Designing a minibinder against ribosomal protein S18-alanine N-acetyltransferase

An exposed strand beside a charged helix poses a mixed chemical problem: a partner must satisfy backbone hydrogen bonds while accommodating both greasy and ionic side chains. A 63-residue minibinder faced such a site on ribosomal protein S18-alanine N-acetyltransferase from Gammaproteobacteria.

Target sequence: MSSGITTKTKPTIKLISISYNRLSRNDIDSIVPIEQQNSHNPWSKNQLIESILNPTNLCYSISIKNQIIGFLMAMPALDTADILNISINKAFQGKGYGNKLLHYLIKELKDRMISQLILEVRVSNQAAIAFYLKHGFEEISLRKNYYMNNSKHPNQKEDGIIMRLKF

Starting binder: MKKPKLTKEEYEEIYKASKKQFLESGANGQIFPVEDGNIKYEMFMVINEKTGKIEYKLVEVEE

The two are predicted to dock like this:
């Protein structure tokens, strides 16, 4: 369609796209601050690197304007994958980027003939539970006293919820 | 592929432009926001790691 002949403006692609990539160790300095701002017990830098370098893991970034704004780490086994970690930069939360990362993972899992996701979440993390319920996860189990507080509060334990998404 | 409310020609222009940017980006996957008046779409593109081929899908966004 050419301009000047029609009464309708043509669709436009916005300049800012959302990008997905596999994480590499070169991304570590970008994801450590995201992990630290979002987690009650953040993984150490070495734990993040070990997860990225584990060849069985699926580790992805989501980026805007060449800035990593979030990441996801999952471990497939047989017909199931465990979400090990998912984190979105606080400035970008509540805008659907976690959902986008999850769907990106699900696309890859379907290509591998993997049919479900499993995750564990603290009962107190109501925002994450609401997010997973909204996206079709079901609570399937309760793990009493699963989460330990840090060493300064050893007698304060918290239950965990196992959630599953079938697809 | 679902046919969105876009014309066939508009769809093909979006696809062509998105693919050009996607190949230039070097990313494994991208989402391209698209606006057509008050209607919003997203063009998703990804390299299938097994086949090496580009897979794509255009979806209307409710927001």
């Amino acid at each position: 369609m050419s301009s000047g002949i029609t009464t309708k403006t043509k669709p436009t692609i916005k300049l800012i796209s959302i990008s997905y990539n596999r994480l590499s160790r070169n991304d570590i300095d970008s994801i450590v601050p995201i992990e630290q701002q979002n987690s009650h017990n953040p993984w150490s830098k070495n734990q993040l690197i070990e997860s990225i370098l584990n060849p069985t893991n699926l580790c992805y970034s989501i980026s805007i304007k060449n800035q990593i704004i979030g990441f996801l780490m999952a471990m497939p086994a047989l017909d199931t994958a465990d979400i090990l970690n998912i984190s979105i930069n606080k400035a970008f939360q509540g805008k659907g980027y976690g959902n986008k990362l999850l769907h990106y993972l699900i696309k890859e899992l379907k290509d591998r003939m993997i049919s479900q996701l499993i995750l564990e979440v603290r009962v107190s993390n109501q925002a994450a539970i609401a997010f997973y319920l909204k996206h079709g996860f079901e609570e399937i189990s309760l793990r009493k006293n699963y989460y330990m507080n840090n060493s300064k509060h050893p007698n304060q334990k918290e239950d965990g919820i196992i959630m599953r998404l079938k697809f | 592929m679902k046919k969105p409310k876009l014309t066939k020609e508009e769809y093909e222009e979006i696809y062509k432009a998105s693919k050009k940017q996607f190949l230039e980006s070097g990313a494994n996957g991208q989402i391209f926001p698209v606006e057509d008046g008050n209607i919003k779409y997203e063009m998703f593109m990804v390299i299938n790691e097994k086949t090496g081929k580009i897979e794509y899908k255009l979806v209307e966004v409710e927001e």

The binder's first strand paired with the target between Thr12 and Tyr20, its helix lay against target Pro11 and Ile13, and its other strands faced the target helix bearing Lys100, Tyr104 and Lys107. All structures and outcomes were computed, and none was confirmed by experiment. Each mutant was made from, and compared with, the best design so far, called the reference.

1. Gly26Arg and Ile31Leu changed a loop glycine that grazed target Asn21 and a first-strand isoleucine packed against target Tyr20 and Lys100. Predicted affinity stood far below that of the reference, here the starting binder. No reliable pose emerged, and neither change could be blamed separately.

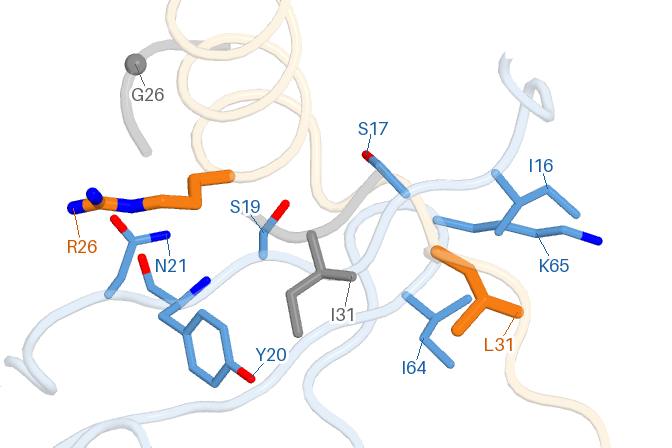
Ile31Leu and Gly26Arg overlaid on the starting pose near target Ser19, Tyr20 and Asn21, with old side chains gray, new ones orange and target residues blue. Only one of the repeated predictions is pictured each time, with dashes for its possible hydrogen bonds; the text follows the consensus of the predictions, so the two can differ.

2. Gly29Val and Glu35Val replaced first-strand residues that paired with the backbone of target Tyr20 and salt-bridged target Lys14, respectively. The mutant was predicted to grip far less firmly than the reference. It could not be placed confidently; crowding or the lost charge may have contributed.

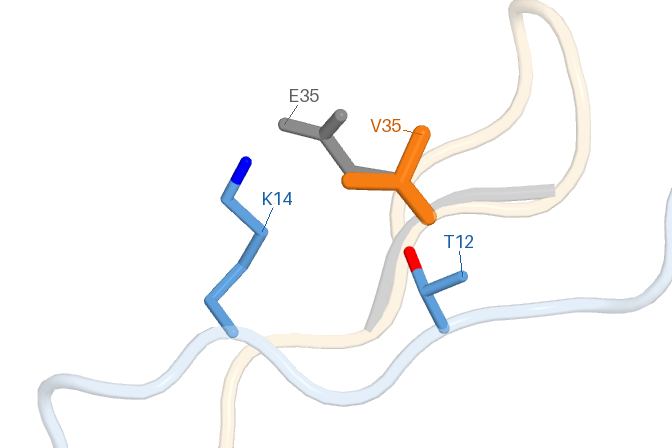
Glu35Val overlaid on the starting pose beside target Thr12 and Lys14.

3. Asn28Gln lengthened a first-strand residue whose backbone bonded to target Tyr20 and Asn21. The change improved modelled binding, and this mutant became the reference. Glutamine kept both bonds and added one to the backbone of target Arg22, probably helped by its longer reach.

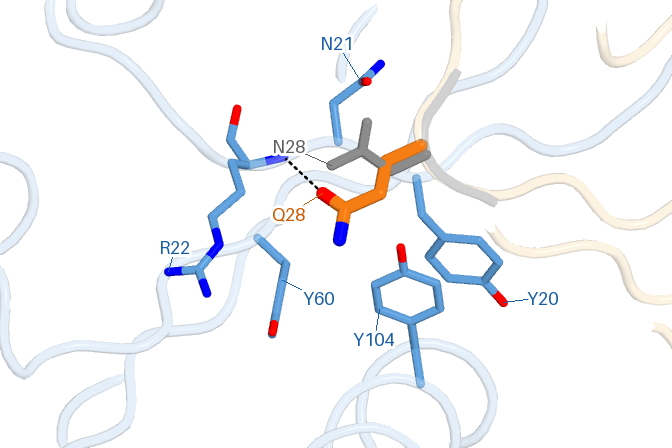
Asn28Gln beside target Tyr20, Asn21 and Arg22.

4. Gly29Ile put a branched side chain on the residue paired with target Tyr20. Computed affinity fell far below that of the reference. There was no dependable pose, suggesting too little room beside target Tyr20 and Tyr104.

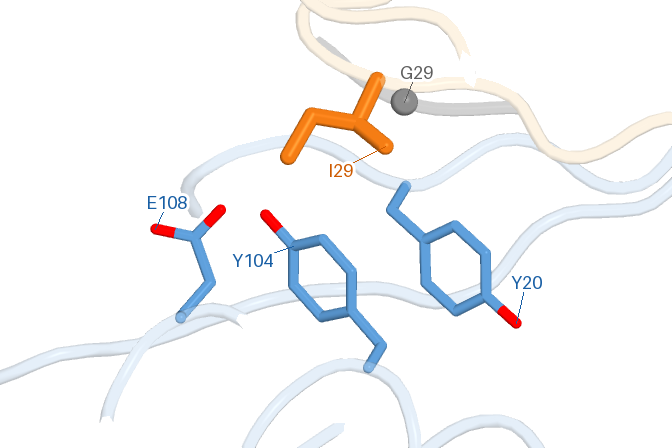
Gly29Ile near target Tyr20, Tyr104 and Glu108.

5. Pro33Phe replaced a first-strand proline resting on target Lys14, and Asn48Ser a second-strand residue skimming target Asp111. The pair gave a firmer predicted grip and was carried forward. Phe33 covered target Lys14, Ile16 and Ile18, while binder Glu49 gained a salt bridge to target Arg112. Hydrophobic burial plausibly helped, although neither change was tested alone.

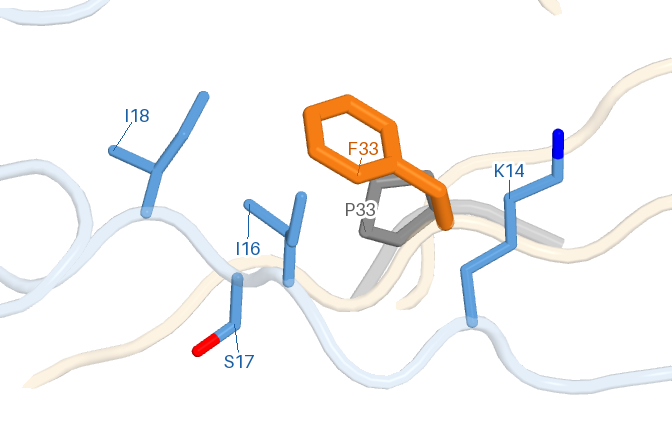
Pro33Phe with target Lys14, Ile16 and Ile18.

6. Glu49Arg reversed a loop charge that bridged target Arg22 and Arg112, near target Glu108. The change reduced predicted binding. Arg49 lay against target Arg112, both bridges vanished, and binder Gln28 and Val46 lost contacts. The two target arginines apparently mattered more than the neighboring acid.

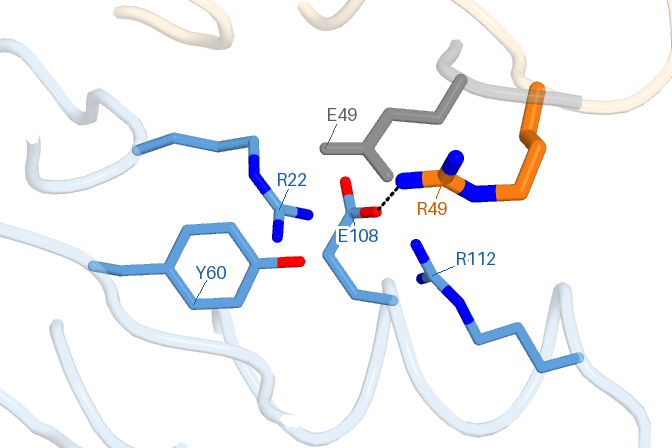
Glu49Arg among target Arg22, Glu108 and Arg112.

7. Glu13Asp shortened a helix residue brushing target Lys10, while Ile31Arg replaced the side chain lying on target Ile18, Tyr20 and Lys100. Modelled affinity stood below that of the reference. Asp13 made no lasting contact. Arg31 hydrogen-bonded to target Tyr20, but binder Glu42 lost its bridge to target Lys100, perhaps disturbed by the added positive charge.

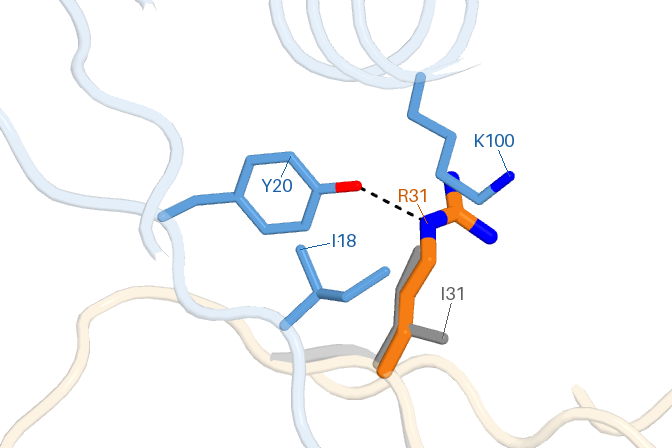
Ile31Arg with target Ile18, Tyr20 and Lys100.

8. Ser48Leu and Lys50Glu changed two residues that scarcely reached target Asp111. The mutant was expected to hold about as firmly as the reference and was not kept. Leu48 packed along the target helix and Glu50 bridged target Arg112, but contacts lost by binder Gln28 and Val46 may have offset these gains.

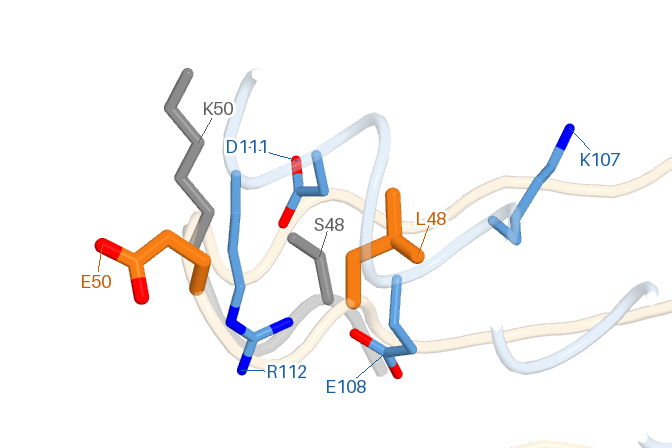
Ser48Leu and Lys50Glu beside target Lys107, Glu108, Asp111 and Arg112.

9. Phe33Tyr added a hydroxyl to the ring covering target Lys14, Ile16 and Ile18, and Glu42Arg reversed the second-strand partner of target Lys100. Together they weakened computed binding. Tyr33 left both isoleucines and Arg42 found no steady partner, so lost packing, the lost salt bridge or both could have been responsible.

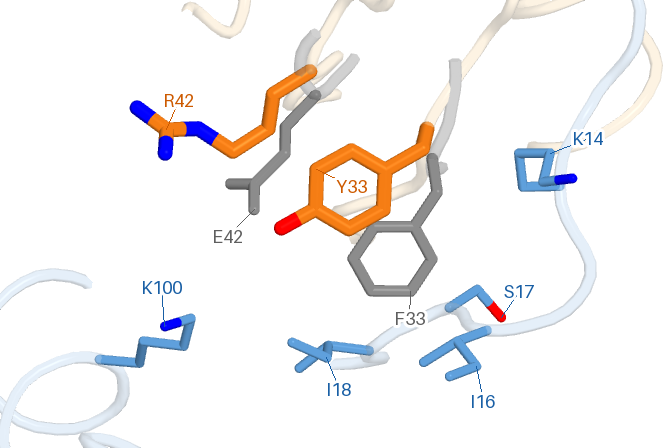
Phe33Tyr and Glu42Arg with target Lys14, Ile16, Ile18 and Lys100.

10. Gly29Ala added a methyl opposite target Tyr20, and Phe33Leu removed the ring from target Lys14, Ile16 and Ile18. Predicted affinity dropped far below that of the reference. Ala29 touched target Tyr20 and Tyr104, but Leu33 lost its backbone bond and most of its packing. Either change might have unsettled the strand.

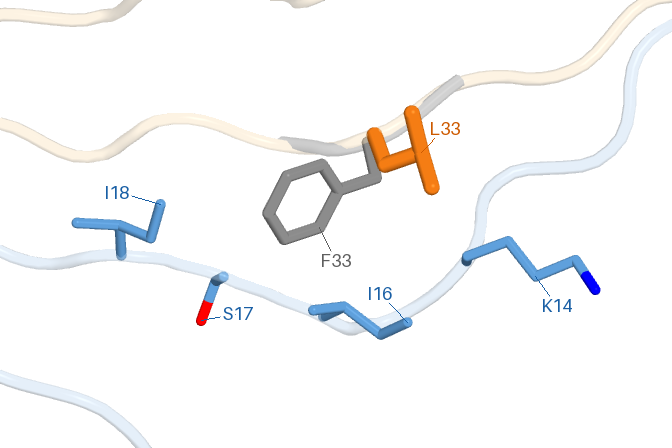
Phe33Leu near target Lys14, Ile16 and Ile18.

11. Ile31Trp enlarged the side chain lodged among target Ile18, Tyr20 and Lys100. The modelled grip was much looser than the reference's. Tryptophan packed only against Lys100, and binder Phe33 switched backbone partners from target Lys14 to Ile16, as though the bulky indole had distorted the strand pairing.

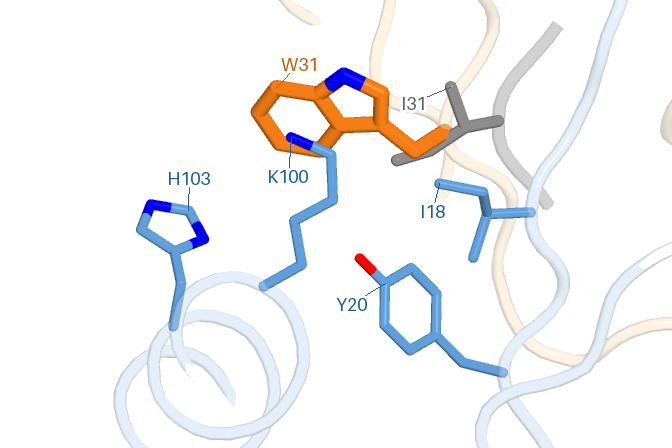
Ile31Trp with target Ile18, Tyr20, Lys100 and His103.

12. Glu13Arg changed the helix residue grazing target Lys10, and Gln30Met a first-strand residue hydrogen-bonded to target Ser17 and Ser19. Predicted binding improved, and both changes entered the reference. Arg13 bonded to the backbone of target Pro11, Met30 kept only its packing on Ser19, and binder Ile14 regained contact with target Ile13. Better helix anchoring was one possible reason, but the contributions were not separated.

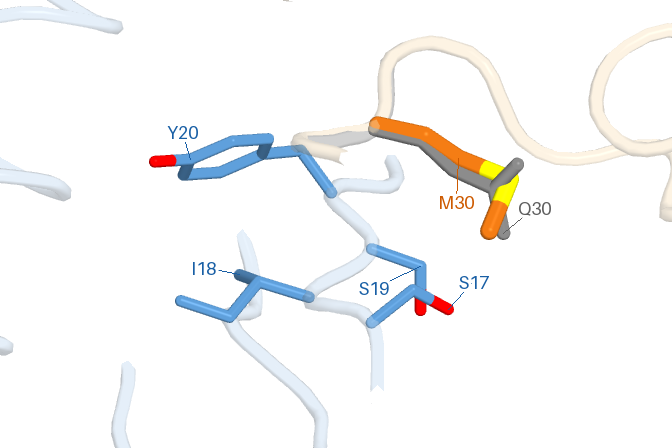
Gln30Met beside target Ser17 and Ser19.

13. Ile31Thr put a smaller, polar residue where isoleucine met target Tyr20 and Lys100. Computed affinity stood about level with that of the reference, which was retained. Threonine gave up the lysine contact but hydrogen-bonded to the tyrosine. Being beta-branched like isoleucine, it probably suited the strand.

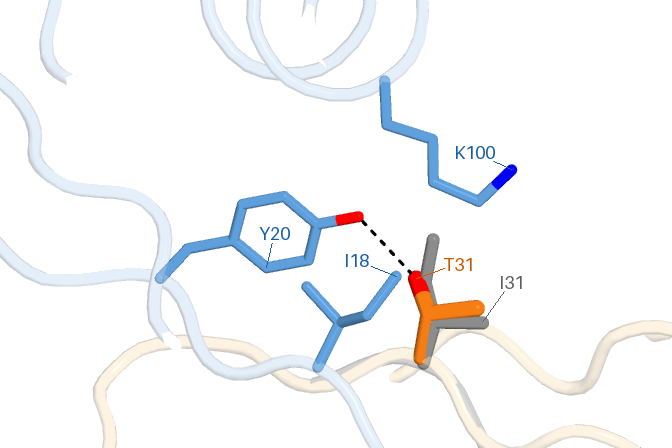
Ile31Thr with target Ile18, Tyr20 and Lys100.

14. Arg13Lys changed the hydrogen-bond donor to target Pro11, and Glu55Ser the third-strand acid bridging target Lys107. The mutant was predicted to grip less firmly. Both interactions disappeared, and new bonds from binder Ser48 and Glu49 to target Asp111 and Tyr60 apparently did not compensate.

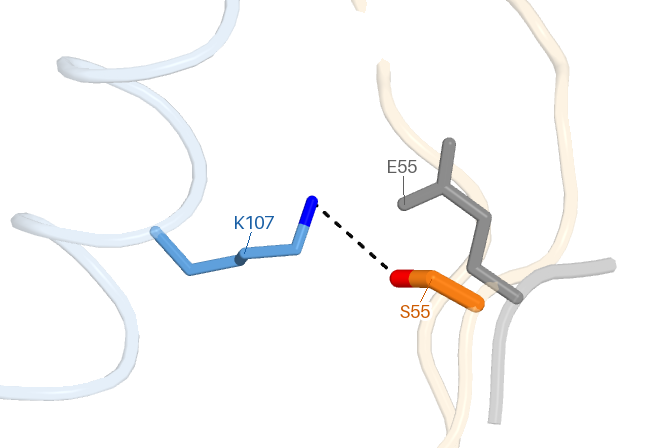
Glu55Ser beside target Lys107.

15. Gln21Glu charged a helix residue in marginal contact with target Ile13, and Gln28Asn shortened the side chain bonded to target Arg22. The pair sharply reduced modelled binding. Glu21 had no stable contact, yet Asn28 kept glutamine's hydrogen bonds, so the contacts did not explain so large a loss.

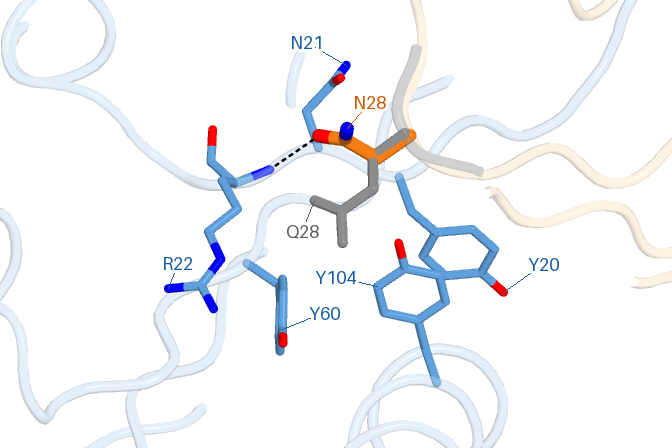
Gln28Asn with target Tyr20, Asn21 and Arg22.

16. Ala17Tyr and Gly29Tyr placed rings at a helix position skimming target Ile13 and at the glycine paired with target Tyr20. Expected affinity lay far below that of the reference. No trustworthy pose emerged, consistent with crowding at position 29, although binder Tyr17 may have contributed.

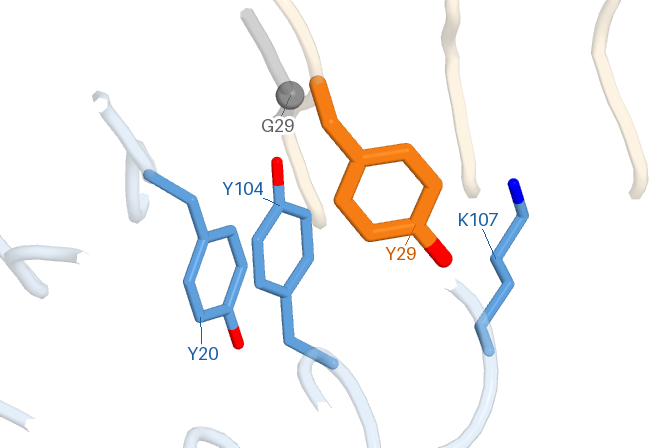
Gly29Tyr near target Tyr20, Tyr104 and Lys107.

17. Gln28Asn and Phe33Ala trimmed the side chain reaching target Arg22 and the ring then lying on target Lys14, Ser17 and Ile18. The predicted hold was far weaker than the reference's. Backbone pairing survived, but the Arg22 bond was lost and Ala33 touched only Lys14, suggesting that pairing needed side-chain support.

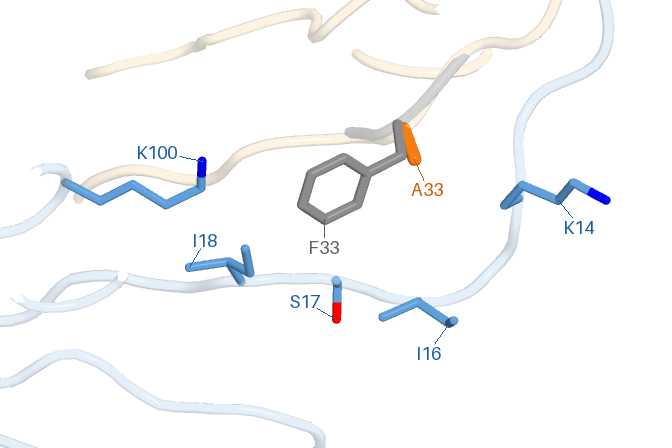
Phe33Ala with target Lys14, Ser17 and Ile18.

18. Ile31Thr again replaced the residue against target Tyr20 and Lys100, now with Met43Leu at a second-strand position lacking steady target contact. The changes did essentially nothing to predicted binding and were not kept. Leu43 stayed out of the interface, and the hydrogen bond from Thr31 to target Tyr20 may have balanced lost packing.

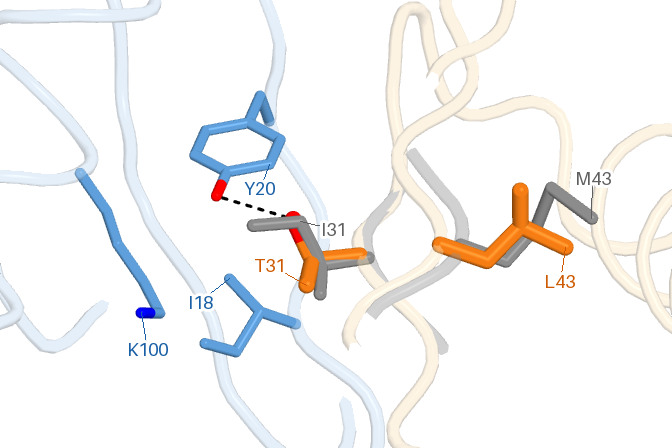
Ile31Thr and Met43Leu with target Ile18, Tyr20 and Lys100.

The best design was mutant 12, carrying Glu13Arg, Asn28Gln, Gln30Met, Pro33Phe and Asn48Ser. Its interface was confidently modelled, and its predicted binding was far better than that of the starting binder.

Final binder: MKKPKLTKEEYERIYKASKKQFLESGAQGMIFFVEDGNIKYEMFMVISEKTGKIEYKLVEVEE

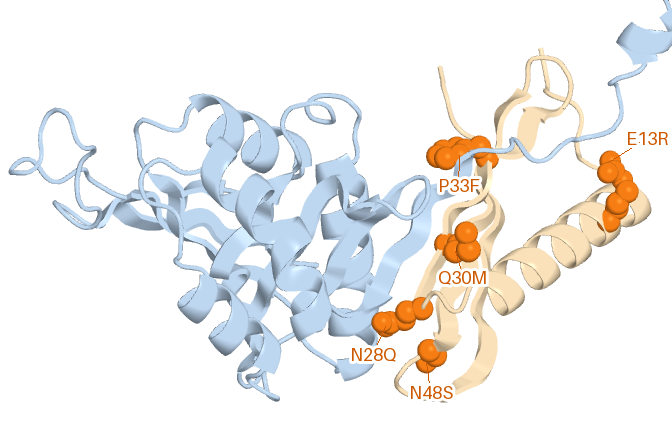
The final complex, with the target pale blue, the binder pale orange and side chains differing from the start as orange spheres.

The predictions favored a binder strand, residues 28 to 35, paired with the target backbone from Thr12 to Tyr20. Along it they preferred glutamine at 28 to reach target Arg22, glycine at 29, a compact beta-branched residue at 31, and phenylalanine at 33 over target Lys14 and Ile18. Around it they favored an acid at 49 between target Arg22 and Arg112, acids at 42 and 55 facing target Lys100 and Lys107, and arginine at 13 together with methionine at 30. Only positions 28, 29, 31 and 49 were tested singly, so the other preferences were less certain. The predictions argued against any side chain at 29, great bulk at 31, smaller or more polar replacements for Phe33, and positive charge facing the target's basic residues.